# Mutating a nanobody against translation initiation factor IF-1

One lysine on translation initiation factor IF-1 from Burkholderiaceae met the starting nanobody through packing, a hydrogen bond and a salt bridge at once. The site around it combined a run of strand valines with exposed leucines, arginines and a polar loop.

Target sequence: MAKEELIELDGIVDEVLPDSRYRVTLDNGVVVGAYASGRMRKNHIRILAGDRVTLELSVYDLTKGRINFRHKDERAGGGAPRAPMRRR

Starting nanobody: QVQLQESGGGLVQPGGSLRLSCAASGFISSKDQLSWVRQAPGEGREWVSTINLDDGKRYYADSVEGRFTIARDNVKNTLYLLMDSLKSDDTAVYYCARFIEIDPFDMKLYWGQGTQVTVSS

In silico complex, binder last:
Amino acid sequence: MAKEELIELDGIVDEVLPDSRYRVTLDNGVVVGAYASGRMRKNHIRILAGDRVTLELSVYDLTKGRINFRHKDERAGGGAPRAPMRRR
Amino acid sequence: QVQLQESGGGLVQPGGSLRLSCAASGFISSKDQLSWVRQAPGEGREWVSTINLDDGKRYYADSVEGRFTIARDNVKNTLYLLMDSLKSDDTAVYYCARFIEIDPFDMKLYWGQGTQVTVSS
């Protein structure tokens, strides 16, 4: 099949890294390296630590994801629904 | 050298229980994340559960929450998946996976060889 098997997962940005890279804890607790999609970079969408994002991951490389969406107001107070996986 | 070996799979009737084990060799850092991932015939891999070794927090896929429990025995260096109330949809090869952080952007993912779980009447 020409279509790559992709999954979409949501997560919270832990850390903004150089060169439009990010460290993201997914809702399933897995930490991945992430990068903004070309569309997001072209549109200058700003991504900050604490932002809730949607990532596309290949089932063949679960350590990296491409951020395709930033959720507004997903970090509003009232207690996080799940603690981000801040693991070092 | 990182090595992971799963065991405990088998044939079980619906409603039954199994305990999977994943023996890890070598040093396991508290910065590592350990997960169970499964792959049913003809399907992609599905994440099942994660434990964060830093704070002990546990995560479960909606499809298994309330039925499966992830646990770790630090003395034996062994990860477990306790599976209760098994259904035919749980039939899969179950893999232990270890995520090792190289730096904040780069992780290395190591897999075990997998153990077969078959749930059939």
């Amino acid at each position: 099949m020409a279509k790559e098997e992709l999954i979409e997962l949501d997560g919270i940005v832990d850390e903004v890294l150089p060169d439009s890279r990010y460290r993201v804890t997914l809702d399933n607790g897995v930490v991945v390296g992430a990068y903004a999609s070309g569309r997001m970079r072209k549109n200058h969408i700003r991504i900050l630590a604490g932002d809730r994002v949607t990532l596309e991951l290949s089932v063949y490389d679960l350590t990296k994801g491409r951020i395709n969406f930033r959720h507004k107001d997903e970090r509003a107070g009232g207690g996080a629904p799940r603690a981000p996986m801040r693991r070092r | 050298q990182v090595q992971l070996q799963e065991s405990g799979g088998g044939l079980v009737q619906p409603g039954g229980s199994l305990r999977l084990s994943c023996a890890a060799s070598g040093f396991i850092s508290s910065k590592d994340q350990l997960s169970w991932v499964r792959q049913a015939p003809g399907e992609g891999r599905e994440w099942v559960s994660t434990i964060n070794l830093d704070d002990g927090k546990r995560y479960y896929a909606d499809s298994v929450e309330g039925r499966f429990t992830i646990a770790r025995d630090n003395v034996k260096n062994t990860l477990y998946l306790l599976m209760d109330s098994l259904k035919s949809d749980d039939t899969a090869v179950y893999y232990c996976a270890r995520f090792i952080e190289i730096d904040p952007f780069d992780m290395k993912l190591y897999w075990g060889q997998g153990t077969q779980v078959t749930v059939s009447s």

All structures and effects described here came from computation, and none was measured in an experiment. Each design was compared with the baseline, the best design up to that point. Residues are numbered sequentially along each chain, without an antibody scheme.

## 1. Pro104 to Gly and Met107 to Phe

In the binder's CDR3, Pro104, which rested on target Leu17, became Gly, and Met107, which lay against target Val31, Val32 and Thr63, became Phe. The design came out about level in the prediction and was not kept. Phe107 retained the same partners and the Gly104 backbone hydrogen-bonded to target Arg23, but binder Phe105 lost its backbone bond to target Lys64. Gain and loss may have cancelled.

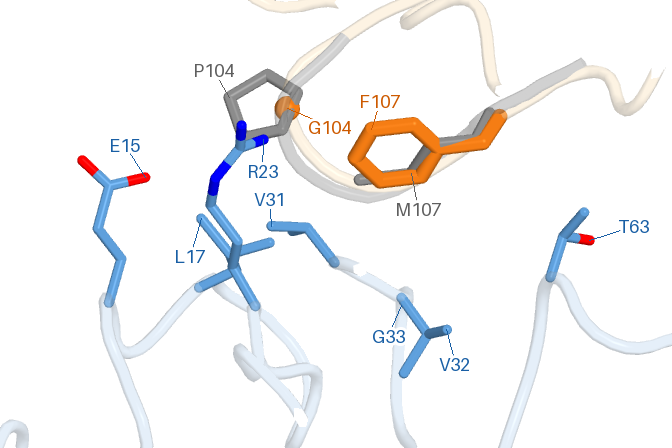
Pro104 to Gly and Met107 to Phe (old side chains gray, new orange) near target Leu17, Arg23, Val31 and Thr63 (blue). Each close-up shows one of several predicted models, with close polar atoms joined by dashes; the text goes by what most predictions agree on, which may be fewer bonds.

## 2. Tyr59 to Leu

Leucine replaced CDR2 Tyr59, which covered target Asn28 and Gly29. The result was a far poorer predicted binder. It could not be placed reliably on the target, perhaps because a branched side chain cannot lie over a glycine backbone as a flat ring can.

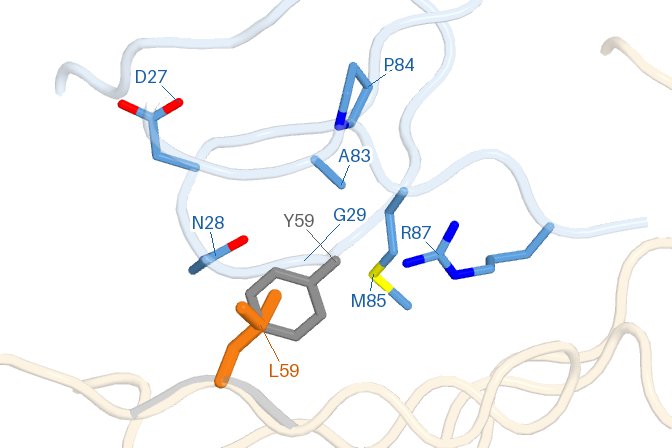
Tyr59 to Leu, laid onto the baseline pose, near target Asn28 and Gly29.

## 3. Lys57 to Arg

CDR2 Lys57, with no lasting target contact, became arginine. The prediction hardly moved, and the baseline stayed. Arg57 sat near the like-charged target Arg87, and binder Trp111 lost its packing against target Leu62, apparently at little net cost.

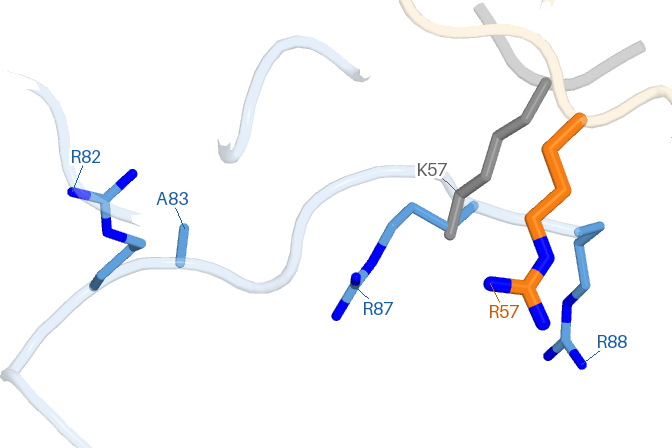
Lys57 to Arg near target Arg82, Arg87 and Arg88.

## 4. Gln33 to Trp

CDR1 Gln33 lay against target Val30 and Val31 and hydrogen-bonded to the Val31 backbone. Its mutation to tryptophan was expected to hurt badly. No dependable binding mode emerged; the bulky indole probably could neither fit nor reproduce the amide's bond.

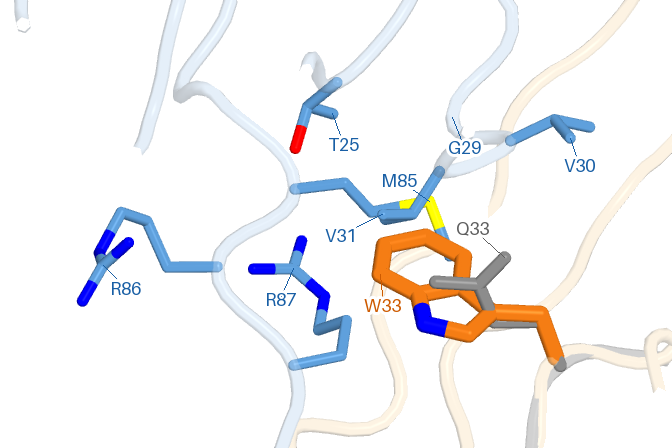
Gln33 to Trp, laid onto the baseline pose, near target Val30 and Val31.

## 5. Leu109 to Ile

Isoleucine replaced CDR3 Leu109, which only grazed target Leu62 and Thr63. This design was inferior by the score. Its placement was uncertain, and such light contacts do not readily explain the loss.

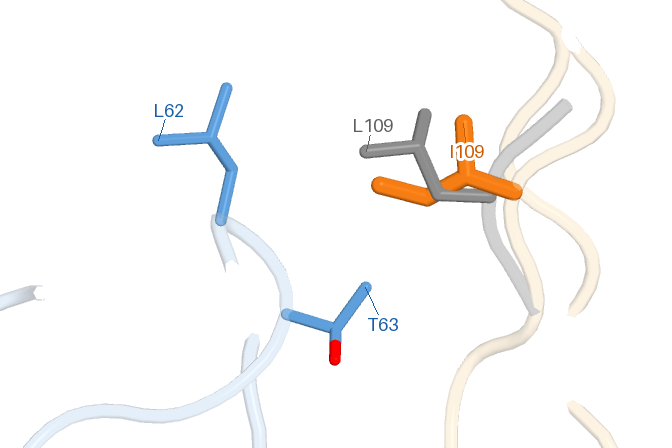
Leu109 to Ile beside target Leu62 and Thr63.

## 6. Pro104 to Leu and Phe105 to Lys

Binder Pro104, on target Leu17, became leucine, while Phe105 became lysine. Phe105 had nestled among target Leu17, Arg21, Gly33, Ala34 and Lys64. The pair came out far behind in the prediction, with no trustworthy pose. A positive charge between Arg21 and Lys64 was a plausible cause, though neither mutation was tested alone.

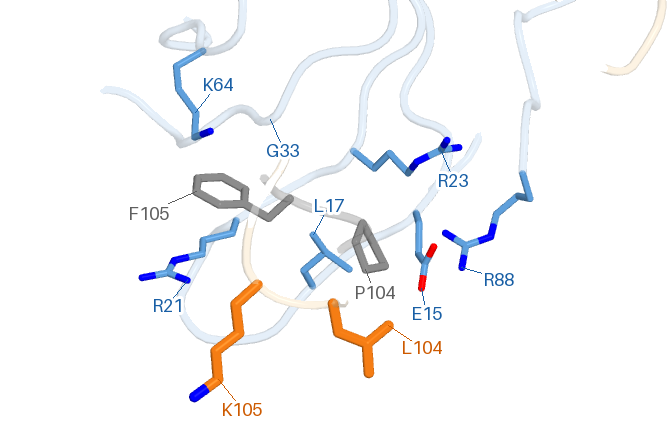
Pro104 to Leu and Phe105 to Lys, laid onto the baseline pose, near target Leu17, Arg21 and Lys64.

## 7. Tyr59 to Glu

Binder Tyr59, over target Asn28 and Gly29, was next changed to glutamate. Predicted binding fell sharply. The complex was poorly defined, suggesting that a flexible carboxylate was no substitute for the ring's broad face.

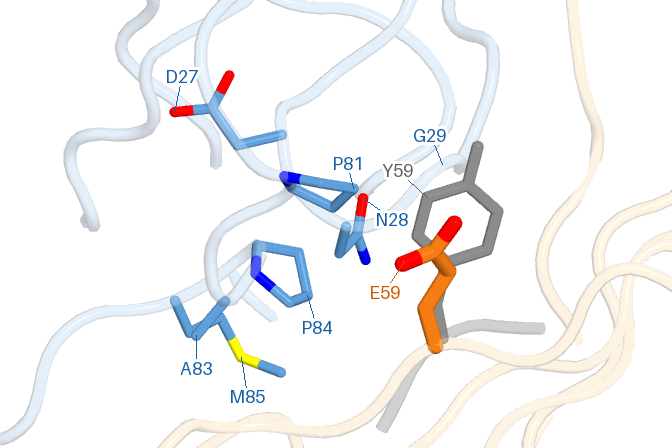
Tyr59 to Glu near target Asp27, Asn28 and Gly29.

## 8. Lys31 to Trp and Met107 to Ser

CDR1 Lys31, which lacked a steady partner, became tryptophan, and binder Met107, on target Val31, Val32 and Thr63, became serine. By the score, the design was far inferior. It found no convincing position. Serine was probably too small and polar to cover the valines, although the tryptophan may have shared the blame.

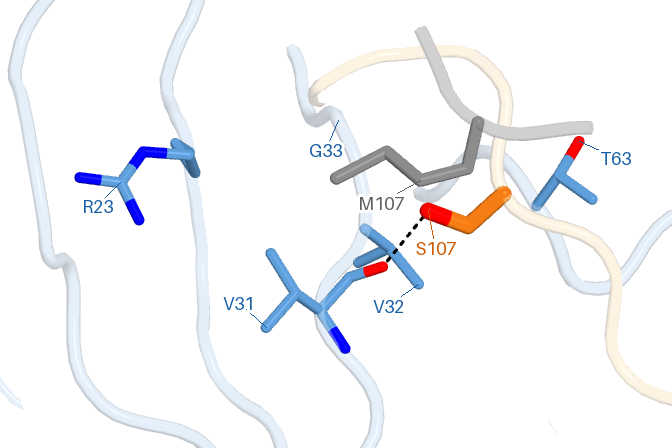
Met107 to Ser near target Val31, Val32 and Thr63.

## 9. Asp54 to Arg

CDR2 Asp54, which made no persistent target contact, became arginine. The design came out ahead in the prediction and became the baseline. Arg54 lay close to target Arg23, a pairing of like charges that would ordinarily repel, so the contacts do not explain the gain.

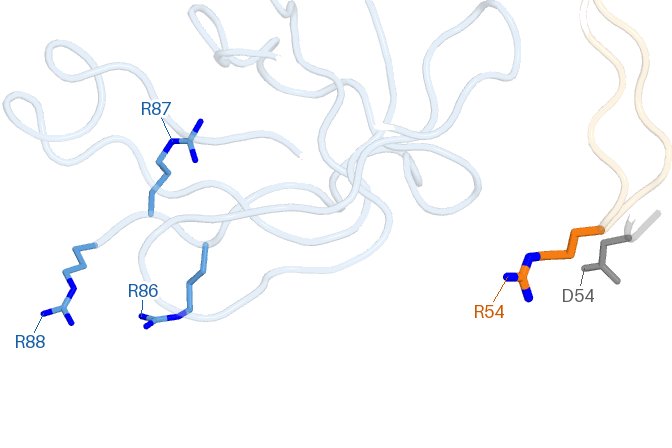
Asp54 to Arg with target Arg86, Arg87 and Arg88.

## 10. Pro104 to Gly

With Arg54 in place, binder Pro104, resting on target Leu17, was changed to glycine alone. This gave a poorer predicted binder. Gly104 merely brushed target Leu17 and Arg23, and binder Phe105 again lost its backbone bond to target Lys64. Proline's rigidity may have held the loop in shape for that bond.

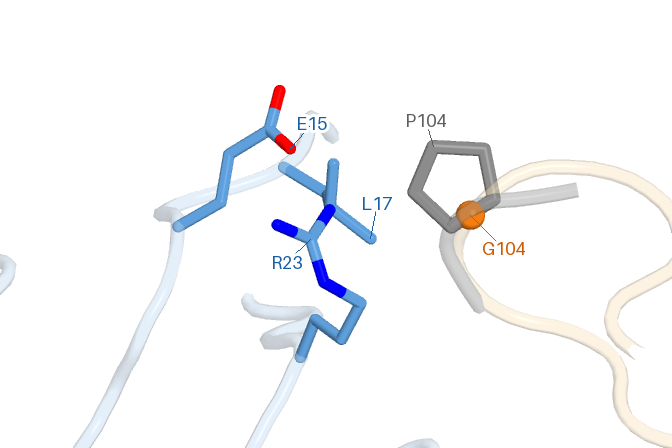
Pro104 to Gly near target Glu15, Leu17 and Arg23.

## 11. Asp106 to Asn

Asparagine replaced CDR3 Asp106, the salt-bridge partner of target Lys64. The mutation was expected to help, and it joined Arg54 in the baseline. Asn106 held Lys64 through a hydrogen bond. A neutral amide may have kept the contact while paying less to shed water.

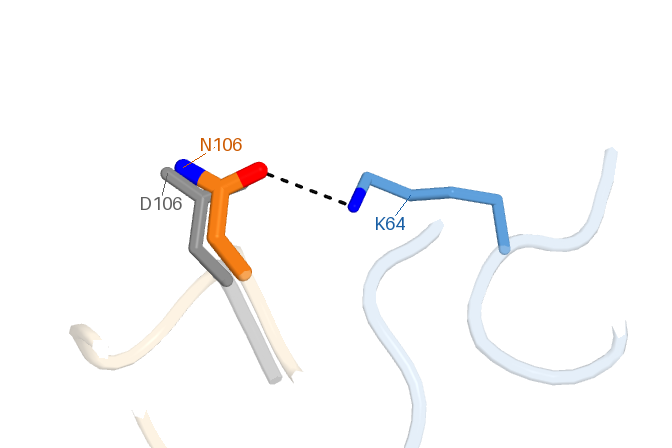
Asp106 to Asn beside target Lys64.

## 12. Met107 to Phe

Binder Met107, against target Val31, Val32 and Thr63, became phenylalanine on its own. The design roughly tied by the score, so methionine stayed. Phe107 covered the same residues, and the binder's Pro104 backbone gained a hydrogen bond to target Arg23. The patch seemed to accept either large hydrophobic side chain.

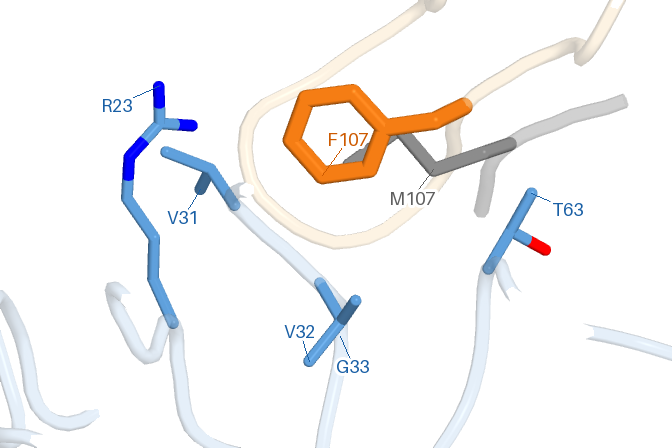
Met107 to Phe near target Arg23, Val31, Val32 and Thr63.

## 13. Tyr59 to Leu

In the baseline carrying Arg54 and Asn106, leucine replaced Tyr59, which still covered target Asn28 and Gly29. The prediction put this design far behind. Leu59 only skimmed target Asp27, Asn28, Gly29 and Arg87, supporting the idea that this loop favored a flat ring. A new bond from the binder's Pro104 backbone to target Arg23 did not compensate.

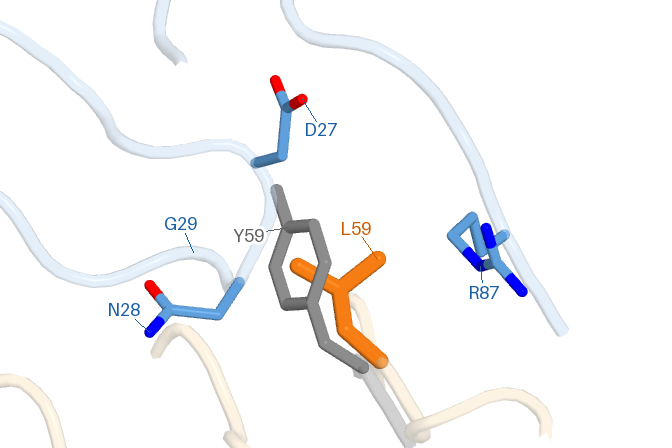
Tyr59 to Leu near target Asp27, Asn28, Gly29 and Arg87.

## 14. Asn106 to Arg

Binder Asn106, hydrogen-bonded to target Lys64, became arginine. The mutation was expected to hurt greatly. Arg106 lost the bond and scarcely met the lysine, probably because it was too long and carried the same charge.

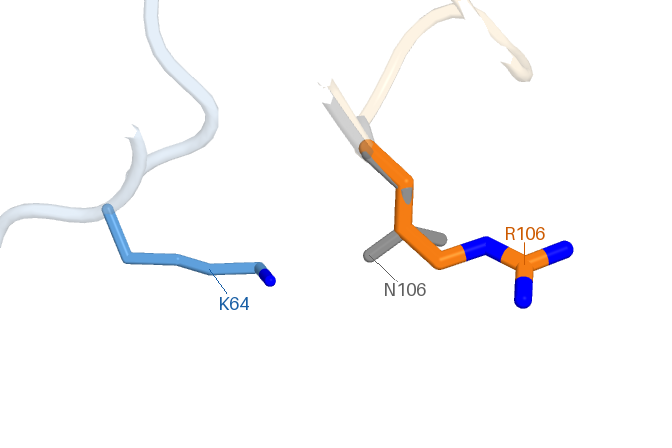
Asn106 to Arg beside target Lys64.

## 15. Tyr59 to Met and Phe105 to Met

Methionine replaced both binder Tyr59, on target Asn28 and Gly29, and binder Phe105, among target Leu17, Arg21, Gly33, Ala34 and Lys64. A much poorer predicted binder resulted, without a settled pose. Flexible hydrophobic chains apparently could not stand in for both rings, though each mutation's share was unknown.

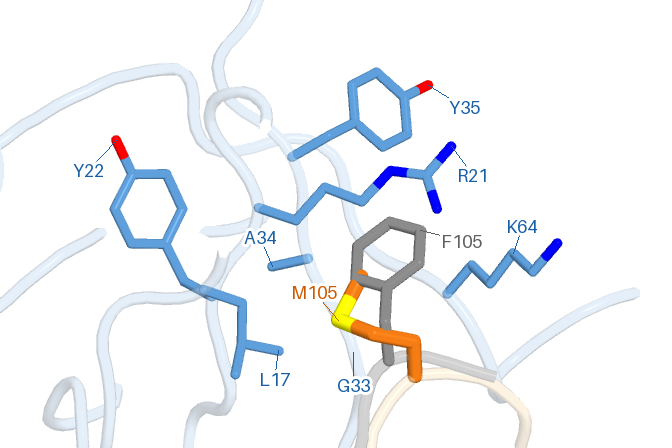
Phe105 to Met near target Leu17, Arg21, Gly33, Ala34 and Lys64.

## 16. Ser35 to Val and Phe99 to Tyr

CDR1 Ser35, in slight contact with target Val30, became valine, and CDR3 Phe99, against target Val30 and Thr63, became tyrosine. The design was superior by the score, and both mutations were kept. Val35 still only grazed Val30, while Tyr99 retained its packing and hydrogen-bonded to the backbone of target Leu62. Binder Gln33 gained packing against Val30, and binder Asn52 bonded to the backbone of target Gly29. The added hydroxyl offered one plausible reason, but neither mutation was isolated.

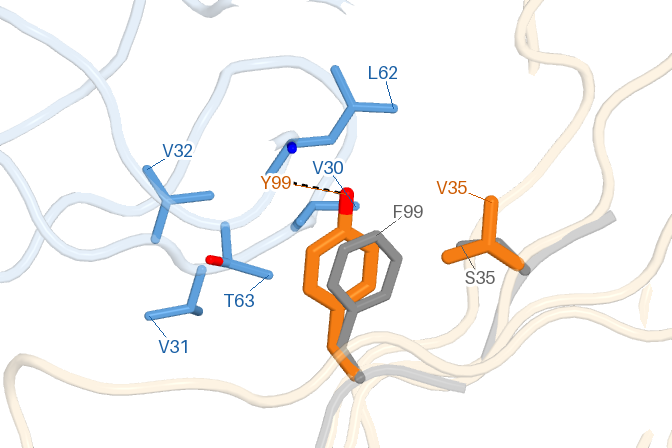
Ser35 to Val and Phe99 to Tyr near target Val30, Leu62 and Thr63.

## What the predictions favor

Design 16 was the best overall and a far better predicted binder than the start, with a confidently modelled interface. It carried Ser35 to Val, Asp54 to Arg, Phe99 to Tyr and Asp106 to Asn.

Final nanobody: QVQLQESGGGLVQPGGSLRLSCAASGFISSKDQLVWVRQAPGEGREWVSTINLRDGKRYYADSVEGRFTIARDNVKNTLYLLMDSLKSDDTAVYYCARYIEIDPFNMKLYWGQGTQVTVSS

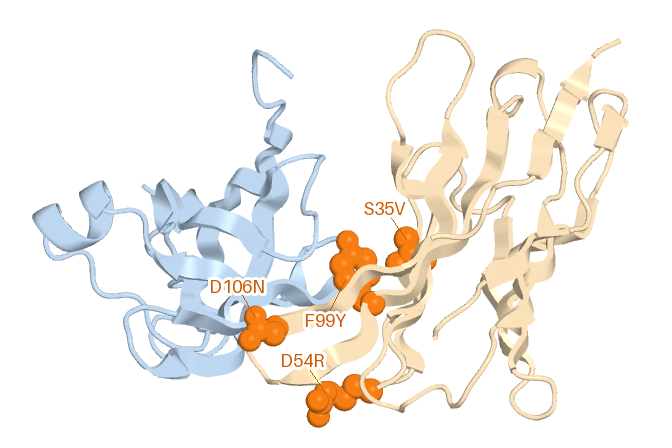
The final complex, with the target pale blue, the binder pale orange and side chains that differ from the start as orange spheres.

The predictions favor a binder that covers IF-1's nonpolar patches and hydrogen-bonds to its exposed backbone. The clearest case is an aromatic ring at binder position 59, over target Asn28 and Gly29. Binder Gln33 supplies an amide for the target strand, and position 107 suits a large hydrophobic residue, Met or Phe. Rigid Pro104, aromatic Phe105 and neutral Asn106 engage the region around target Leu17 and Lys64, although Phe105 was only changed alongside other residues. Binder Val35 and Tyr99 are favored as a pair, and Arg54 and Leu109 for reasons the contacts leave unclear.

On the binder, the predictions argue against losing the ring at 59, adding tryptophan's bulk at 33, putting glycine alone at 104 or placing a positive charge at 106. Less directly, they also disfavor lysine at 105 and a small polar residue at 107.